The target is the bacterial toxin Doc.

Target sequence: MRCVAWRSEWRKRAALDLPQRLRVVHKLQLDELGGQEGVRDEGLLDSALQRPRNQWAYAQADPAMMAAVYAHGIAKNHPFIDGNKRTAGVVCDTFLALNGFLVEASNNEWYEAVLGLAAGEVSDQQFAQWLRDHLVESAR

Starting nanobody sequence: QVQLQESGGGLVQAGGSLRLSCAASGSISIFQRMTWYRQAPGKQREWVATMHWFERIAYASSVEGRFTLSRDNAKNTVYLQMNSLKPEDTAVYYCNLNYFFDEYWGQGTQVTVSS

Computed backbone of the complex, before any changes:
């Protein structure tokens, strides 16, 4: 268990901040890097963002498992026109940051982990374990 | 393409302080992660500190309490304030700014801490 406070607060923060932050980050990245911004399917995006809430309600997942389910939902559902793999990585990284954790990994390690998740070669549980192995606690 | 320029390195006696700067040619407000690494001669590159866009900061245990990471978005600059420097802090320090999967590196700045 990383932080007692995260169990009582994370759901409110994720519900209020993460969807808004995700849309902003997605747009900024495509503005800088190229590609077509925007949501291809709002229903698929809503479904991907609901998965972690279901996991918490039924499975008592830790922060890493919640982050992994967010990433998998984006990578699987492809709710954005472009940048779904990058956005899958961004969403789990941002969720963990909101809960007081940062993931220490190289850019290539991140790419390979998210690619494996998106391709179905790595399960949510395996991806969550990779996150756990790389977590460091935020100073704030 | 964003370009990064580190500065502020130099020779300092143990116990002294330095402030490293990483100036970007474009806006830094859009980067997901802003990281300092260091590499001593003959050693592998070592993580020092990371700031996430949400202003969450993490430090390596070897520098926590002595180093402070900050940013100034108006100047497009990331700072590493290094206090209570030790000879073990001697290294080339590299700035890394990251959009997730896309990253930019500076060329590094030398920090030498003498006994």
């Amino acid at each position: 268990m990383r932080c007692v406070a995260w169990r009582s607060e994370w759901r409110k923060r994720a519900a209020l901040d993460l969807p808004q932050r995700l849309r902003v980050v997605h747009k900024l990245q495509l503005d800088e890097l190229g590609g077509q911004e925007g949501v291809r399917d709002e229903g698929l995006l809503d479904s991907a963002l609901q998965r972690p809430r279901n996991q918490w309600a039924y499975a008592q997942a830790d922060p890493a498992m919640m982050a992994a389910v967010y990433a998998h939902g984006i990578a699987k559902n492809h709710p954005f026109i472009d940048g779904n793999k990058r956005t899958a990585g961004v969403v789990c990284d941002t969720f963990l940051a909101l809960n007081g954790f940062l993931v220490e990994a190289s850019n290539n390690e991140w790419y390979e982990a998210v690619l494996g998740l998106a391709a179905g070669e790595v399960s949510d549980q395996q991806f969550a374990q990779w996150l756990r192995d790389h977590l460091v606690e935020s100073a704030r | 393409q964003v370009q990064l320029q580190e500065s502020g390195g130099g020779l300092v006696q143990a116990g002294g302080s330095l402030r490293l700067s990483c100036a970007a040619s474009g806006s830094i407000s859009i980067f997901q992660r802003m990281t300092w690494y260091r590499q001593a001669p003959g050693k592998q590159r070592e993580w020092v500190a990371t700031m996430h866009w949400f202003e969450r900061i993490a430090y390596a245990s070897s520098v926590e309490g002595r180093f402070t990471l900050s940013r100034d978005n108006a100047k497009n600059t990331v700072y590493l304030q290094m206090n209570s420097l030790k000879p073990e802090d001697t290294a080339v320090y590299y700035c890394n700014l990251n959009y997730f999967f896309d990253e930019y590196w500076g060329q590094g700045t030398q920090v030498t801490v003498s006994s």

All structures and binding effects here were computed rather than measured, and would need checking at the bench.

The first step, E103→S in CDR3, made the binder less sticky toward the target in the prediction. The glutamate had rested against target N107, and the serine did too. Losing side-chain length or negative charge may have mattered, but the contacts did not show why. E103 stayed.

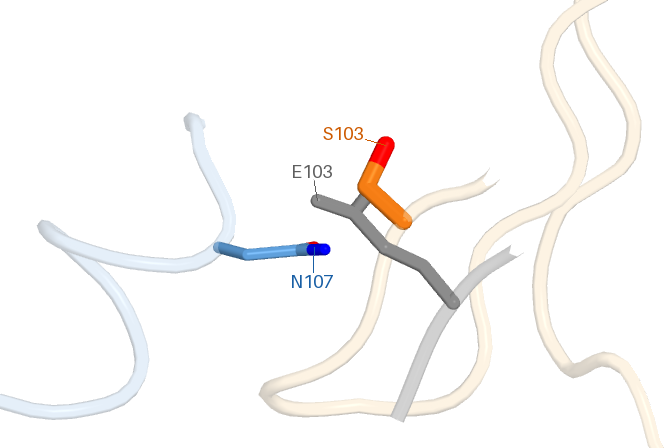
E103→S beside target N107, with the old side chain in gray, the new one in orange and the target in blue. Here and below, any dashes link polar atoms that lie close in one sampled model; the text counts only contacts that most of the models share.

When introduced into CDR2, A58→I impaired predicted binding. The alanine had sat against target L102, whereas the isoleucine met target S138. Its neighbors adjusted: binder W47 traded target E104 for L102, binder T50 left L102, and binder H52 left target T94. The branched side chain may have been awkward in these particular surroundings, and the change was dropped.

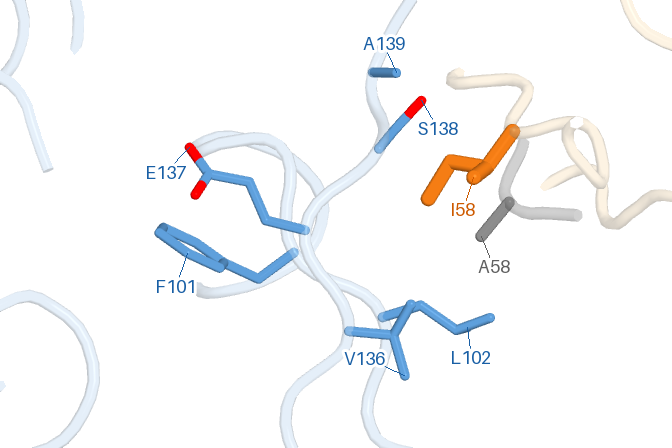
A58→I with target L102, V136, S138 and their neighbors.

For Y59→L, also in CDR2, the computed result was a decrease in binding. The tyrosine had lain against target A139, in the loop at the end of the chain, and the leucine only grazed it. Binder A58 picked up target S138, but binder W53 lost target L28. The ring probably reached this loop better than a shorter aliphatic group could, so the parent sequence kept Y59.

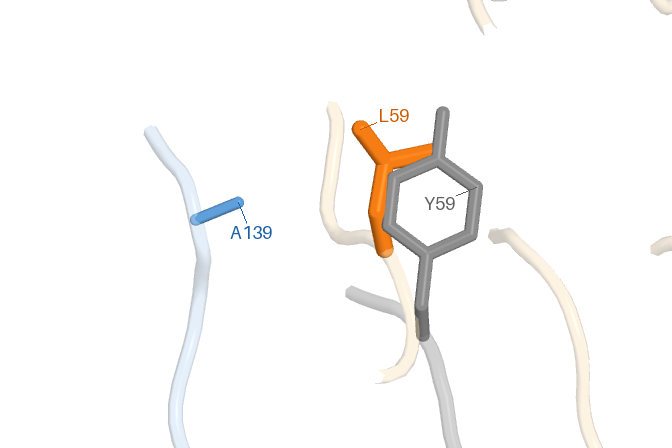
Y59→L next to target A139.

Changing N98→R and F101→Y together in CDR3 was expected to weaken binding severely. Binder N98 had hydrogen-bonded to target N107, while binder F101 had nestled among target R86, W110, Y111 and V114. The variant could not be placed reliably on the target. A long cation replacing a short amide, or a hydroxyl entering a largely hydrophobic site, could each have been responsible. Neither change was kept.

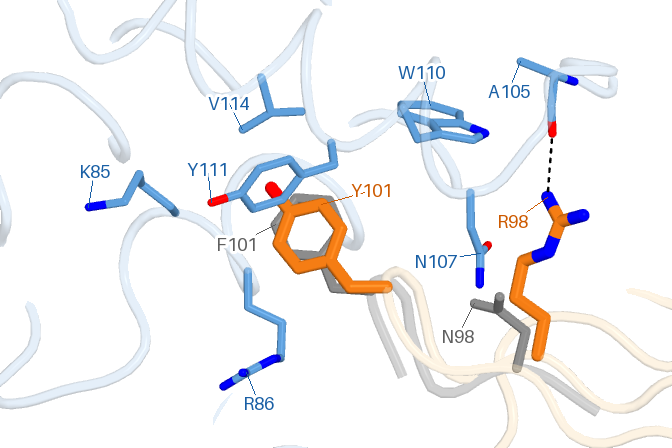
N98→R and F101→Y with target R86, N107, W110, Y111 and V114.

R33→V in CDR1 gave what was predicted to be a much worse binder. The arginine had formed a salt bridge with target D93 and a hydrogen bond to the backbone of target V103. A valine side chain can do neither, and no dependable bound arrangement emerged. Because this was a lone change, it pointed fairly directly to R33 as a polar anchor, and the arginine stayed.

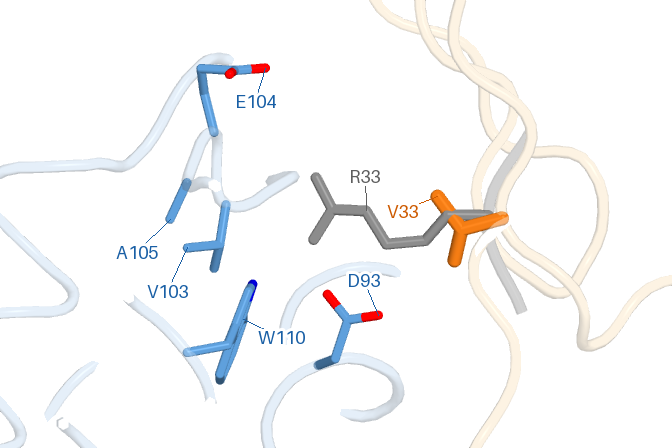
R33→V, laid onto the earlier design's pose, with target D93, V103 and W110.

Given H52→Y and W53→F in CDR2, the nanobody was predicted to bind the target better. The histidine had hydrogen-bonded to target D93 and touched T94, A97 and L102, of which the tyrosine kept A97 and L102. At binder position 53, phenylalanine retained the tryptophan's contacts with target V25 and L28 and added V90, so the smaller ring may have fitted better between these helical surfaces.

Elsewhere, binder R56 gained target L98 and binder Y99 gained target R86, while binder I57 lost its backbone hydrogen bond to target A139. The benefit could not be assigned to either change alone, and both went into the parent sequence.

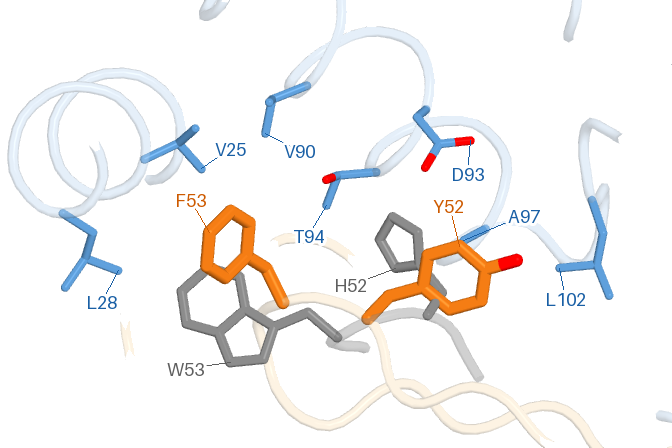
H52→Y and W53→F among target V25, L28, V90, D93, A97 and L102.

The next step paired F54→N in CDR2 with Y99→D in CDR3, and left the modelled binder far less sticky. Binder F54 had covered target R21, V25, T94 and L98. Binder Y99 had lain against target Q29, L33 and R86, with hydrogen bonds to Q29 and R86. With both rings replaced by small polar groups, the complex had no trustworthy geometry, and there was no telling how much each loss contributed. The pair was discarded.

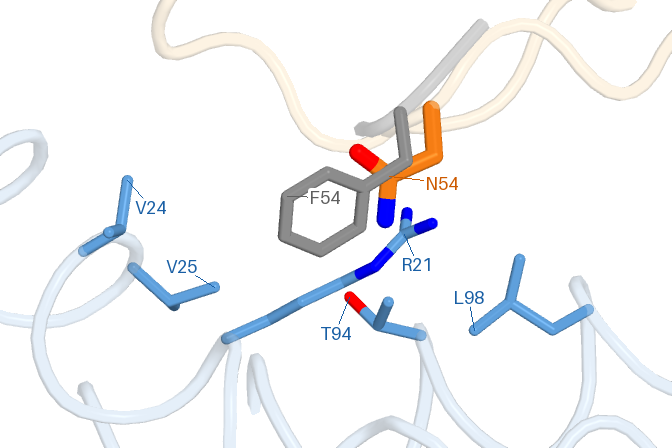
F54→N facing target R21, V24, V25, T94 and L98.

Introducing Q32→H into CDR1 impaired computed binding. Like the glutamine, the histidine touched target V90 and D93 and hydrogen-bonded to D93. Farther away, binder F100 gained target V114 and binder F101 lost target W110. The local contacts did not explain the decline, and Q32 was retained.

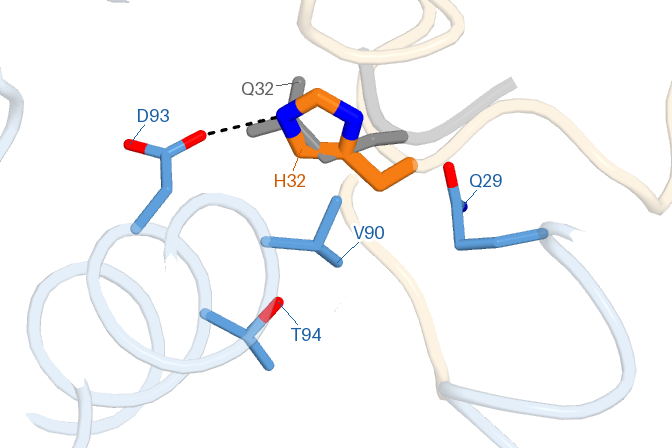
Q32→H with target Q29, V90, D93 and T94.

For Y52→H and Y59→T in CDR2 plus F101→T in CDR3, the prediction was a large decrease in binding. No reliable placement was found. Binder Y52, which touched target A97 and L102, went back to its starting identity, and binder Y59 had by now only brushed target A139. Binder F101, however, had been surrounded by target K85, R86, W110, Y111 and V114. Shrinking that ring to threonine was the likeliest cause, though it was not tested alone. None of the three was kept.

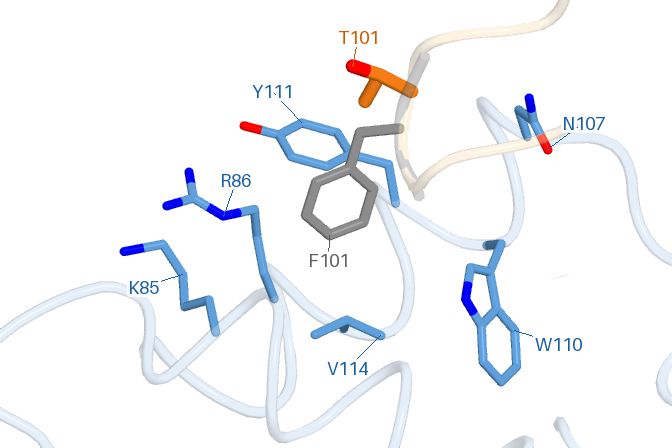
F101→T amid target K85, R86, W110, Y111 and V114.

S29→V and I30→L in CDR1, combined with F54→W in CDR2, were expected to weaken binding greatly. Binder S29 had only skimmed target L28 and E32, binder I30 had leaned on target E32 and L33, and binder F54 had occupied the patch around target V25 and L98. The new side chains could not be located with confidence. A bulky indole or altered branching in CDR1 might have disturbed the fit, and the parent sequence stood.

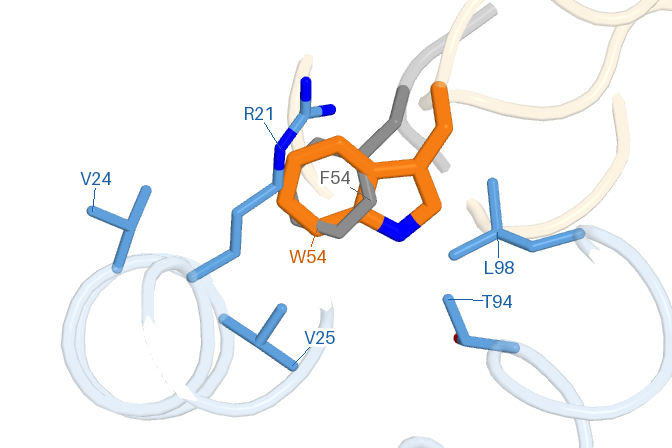
F54→W with target R21, V24, V25, T94 and L98.

F100→M in CDR3 probably made a better binder, going by the prediction. The methionine preserved the backbone hydrogen bond to target R86 and the contacts with target G89, V90 and W110. It also settled against R86 while giving up target D93, and binder Q32 lost its hydrogen bond to D93. A flexible hydrophobic chain may have followed this helix surface more comfortably than a rigid ring. M100 joined the parent sequence.

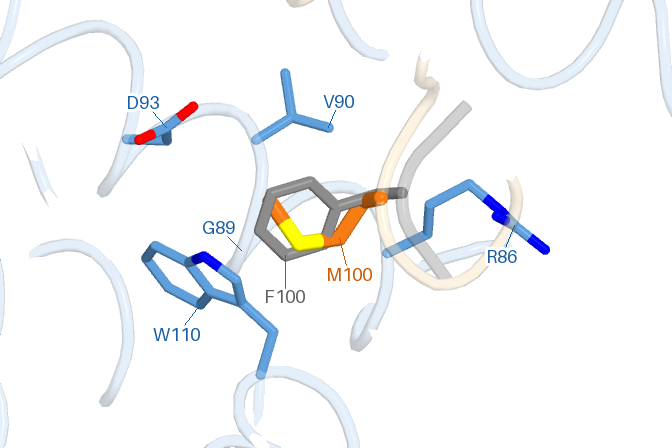
F100→M against target R86, G89, V90, D93 and W110.

With F54→Q and R56→Q in CDR2 and N98→Y in CDR3, the nanobody was predicted to bind far worse. It shifted on the target, and binder Q54 touched only target A97 instead of the phenylalanine's broad patch. Binder Q56 met target L102 and S138 but lacked the arginine's hydrogen bonds to A97, S138 and R140. Binder Y98 lay against target N107 and W110 without the asparagine's hydrogen bond.

Binder R33 gained some contacts, but Y52 came away from target A97 and F53 from target V25 and V90. That loosening of CDR2 plausibly outweighed the gains, and all three changes were rejected.

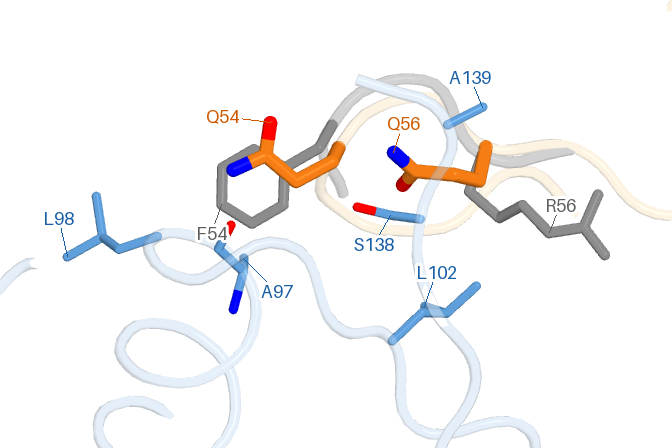
F54→Q and R56→Q, with the old binder laid onto the new pose, near target A97, L98, L102 and S138.

I30→K, Y52→I and F101→V, one in each CDR, rendered the binder much less sticky in the calculation. Binder I30 had touched target E32, so a lysine there might have looked attractive, but no credible complex formed to show a salt bridge. The other changes removed the rings lying on target A97 and L102 and on the target patch around W110 and Y111. Smaller branched residues may have left those surfaces poorly covered. The parent sequence was unchanged.

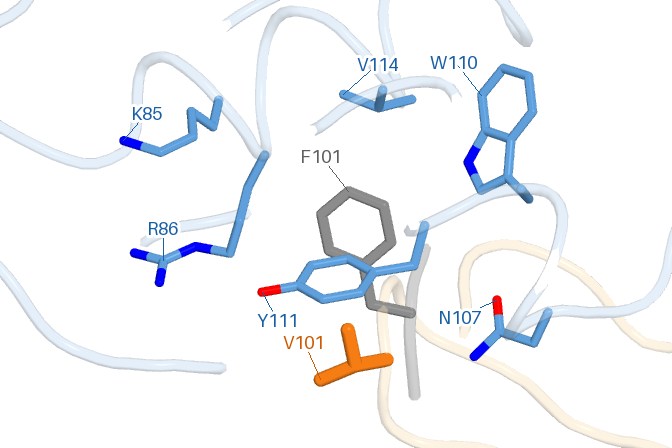
F101→V with target K85, R86, W110, Y111 and V114.

When E55→G and R56→Y were put into CDR2, predicted binding suffered. Binder position 55 had no consistent contact with the target either way. Binder R56 had hydrogen-bonded to target S138 and to the backbones of A97 and R140, while lying along A97 and L98. The tyrosine kept only the packing against A97. Binder Q32 gained hydrogen bonds to target D93 and T94, but binder M100 lost its bond to target R86. Poorer coverage by the tyrosine or a floppier loop from the glycine could have been at fault, and neither was carried forward.

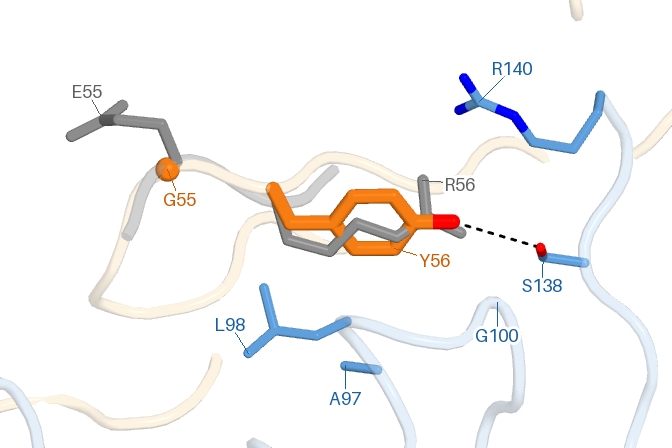
E55→G and R56→Y near target A97, L98, S138 and R140.

For S29→I in CDR1 with Y52→L and A58→F in CDR2, computed binding went down. Binder position 29 lost its faint touch on target L28, and binder L52 held target A97 but not L102. Binder F58 spread across target A97, L102 and S138, where alanine had reached only L102. Meanwhile, binder F53 lost target V90, binder R56 lost target L98, and binder M100 lost its hydrogen bond to target R86. Extra contact at one spot apparently did not repay the losses around it, so the set was dropped.

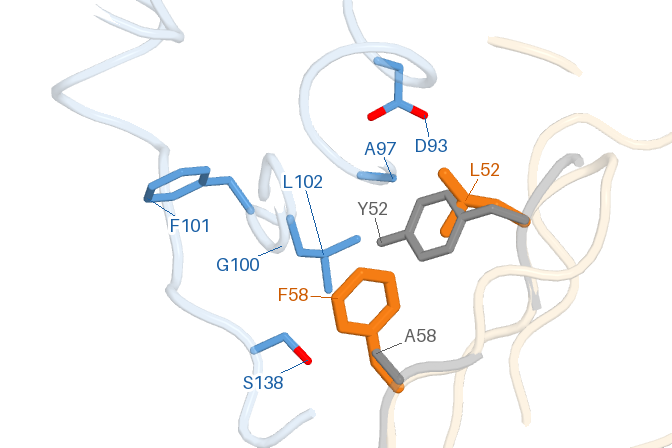
Y52→L and A58→F with target D93, A97, L102 and S138.

F54→N, R56→I and A58→I, all in CDR2, were together expected to improve binding. The asparagine kept only target R21 from the phenylalanine's patch, and binder F53 now touched R21 as well. Binder I56 gave up the arginine's hydrogen bonds but held target A97 and L98 and reached W10, a nonpolar group well suited to isoleucine. Binder I58 retained target L102 and added S138. Binder Q32 gained hydrogen bonds to target D93 and T94, although binder Y99 and D102 lost polar links to target R86.

All three changes entered the parent sequence. A58→I had hurt on its own in the starting design, and F54→N had belonged to a badly losing pair, which suggested that the accompanying residues mattered a good deal.

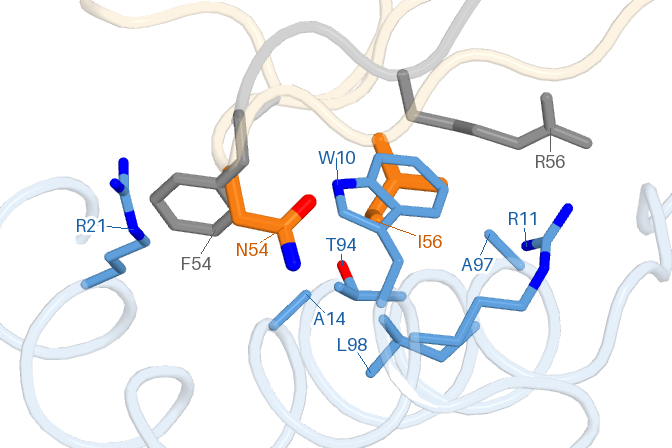
F54→N and R56→I with target W10, R21, T94, A97 and L98.

S29→Q in CDR1 plus N98→E in CDR3 probably made a worse binder, as modelled. The glutamine, like the serine, hardly reached target V25 and L28. The glutamate lost the asparagine's hydrogen bond to target N107 and barely met that residue. Binder I56 also lost target W10, and binder Q32 and Y99 lost hydrogen bonds to target T94 and Q29, respectively. The missing N107 bond was a plausible but unisolated cause, and both changes were left out.

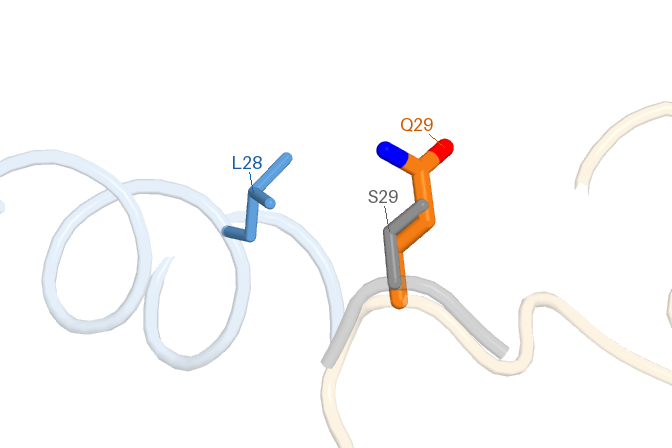
S29→Q beside target L28.

Given S29→P in CDR1, the nanobody was predicted to bind less well. The serine had been at the fringe of target V25 and L28, and the proline made no lasting contact. Next door, binder I30 lost its backbone hydrogen bond to target Q29 and its packing against Q29 and E32. Proline's constrained backbone may have pulled that neighbor away, a cost that new CDR3 hydrogen bonds to target R86 and N107 apparently did not cover. S29 stayed.

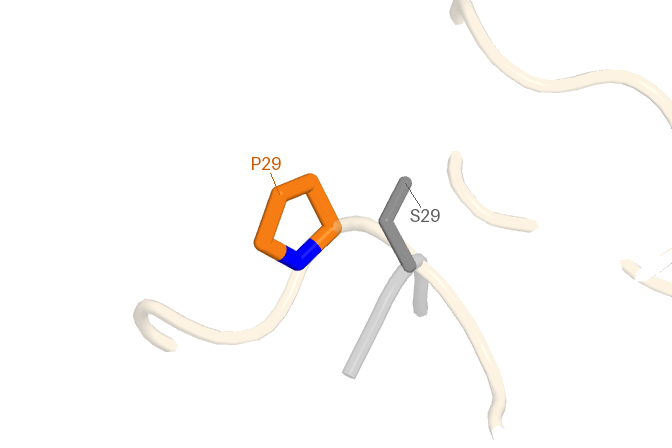
S29→P, with the old binder laid onto the new pose.

The best design overall carried H52→Y, W53→F, F54→N, R56→I, A58→I and F100→M. It was predicted to bind far better than the starting nanobody, with a confidently modelled interface.

Final sequence: QVQLQESGGGLVQAGGSLRLSCAASGSISIFQRMTWYRQAPGKQREWVATMYFNEIIIYASSVEGRFTLSRDNAKNTVYLQMNSLKPEDTAVYYCNLNYMFDEYWGQGTQVTVSS

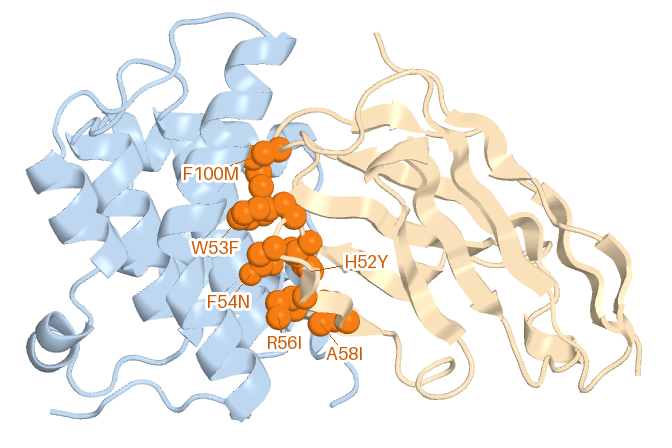
The whole final complex, with the target in pale blue, the binder in pale orange and the side chains that differ from the start as orange spheres.

Against Doc, the predictions favored hydrophobic coverage of the helices around a few specific polar contacts. The clearest anchor was binder R33, paired with target D93 and the backbone of V103. Binder Q32 near target D93 and T94 did better than histidine, and binder E103 near target N107 did better than serine. The short amide of binder N98 hydrogen-bonded to N107, and every combination that replaced it lost ground.

For packing, the predictions favored flexible methionine at binder position 100, along target R86, G89, V90 and W110, and phenylalanine at 101, against target W110, Y111 and V114. Binder I30 and Y99 covered the target helix around Q29 to L33. In CDR2, they favored Y52 with F53, and isoleucines at 56 and 58 together with a small N54, reaching target W10, A97, L98 and L102. These CDR2 residues were supported as combinations rather than individually.

The predictions argued against removing R33, putting proline at binder position 29, or assuming that a larger ring would pack better. Every step that altered binder F101 also fared very badly, though always alongside other changes, so that ring looked safest left alone.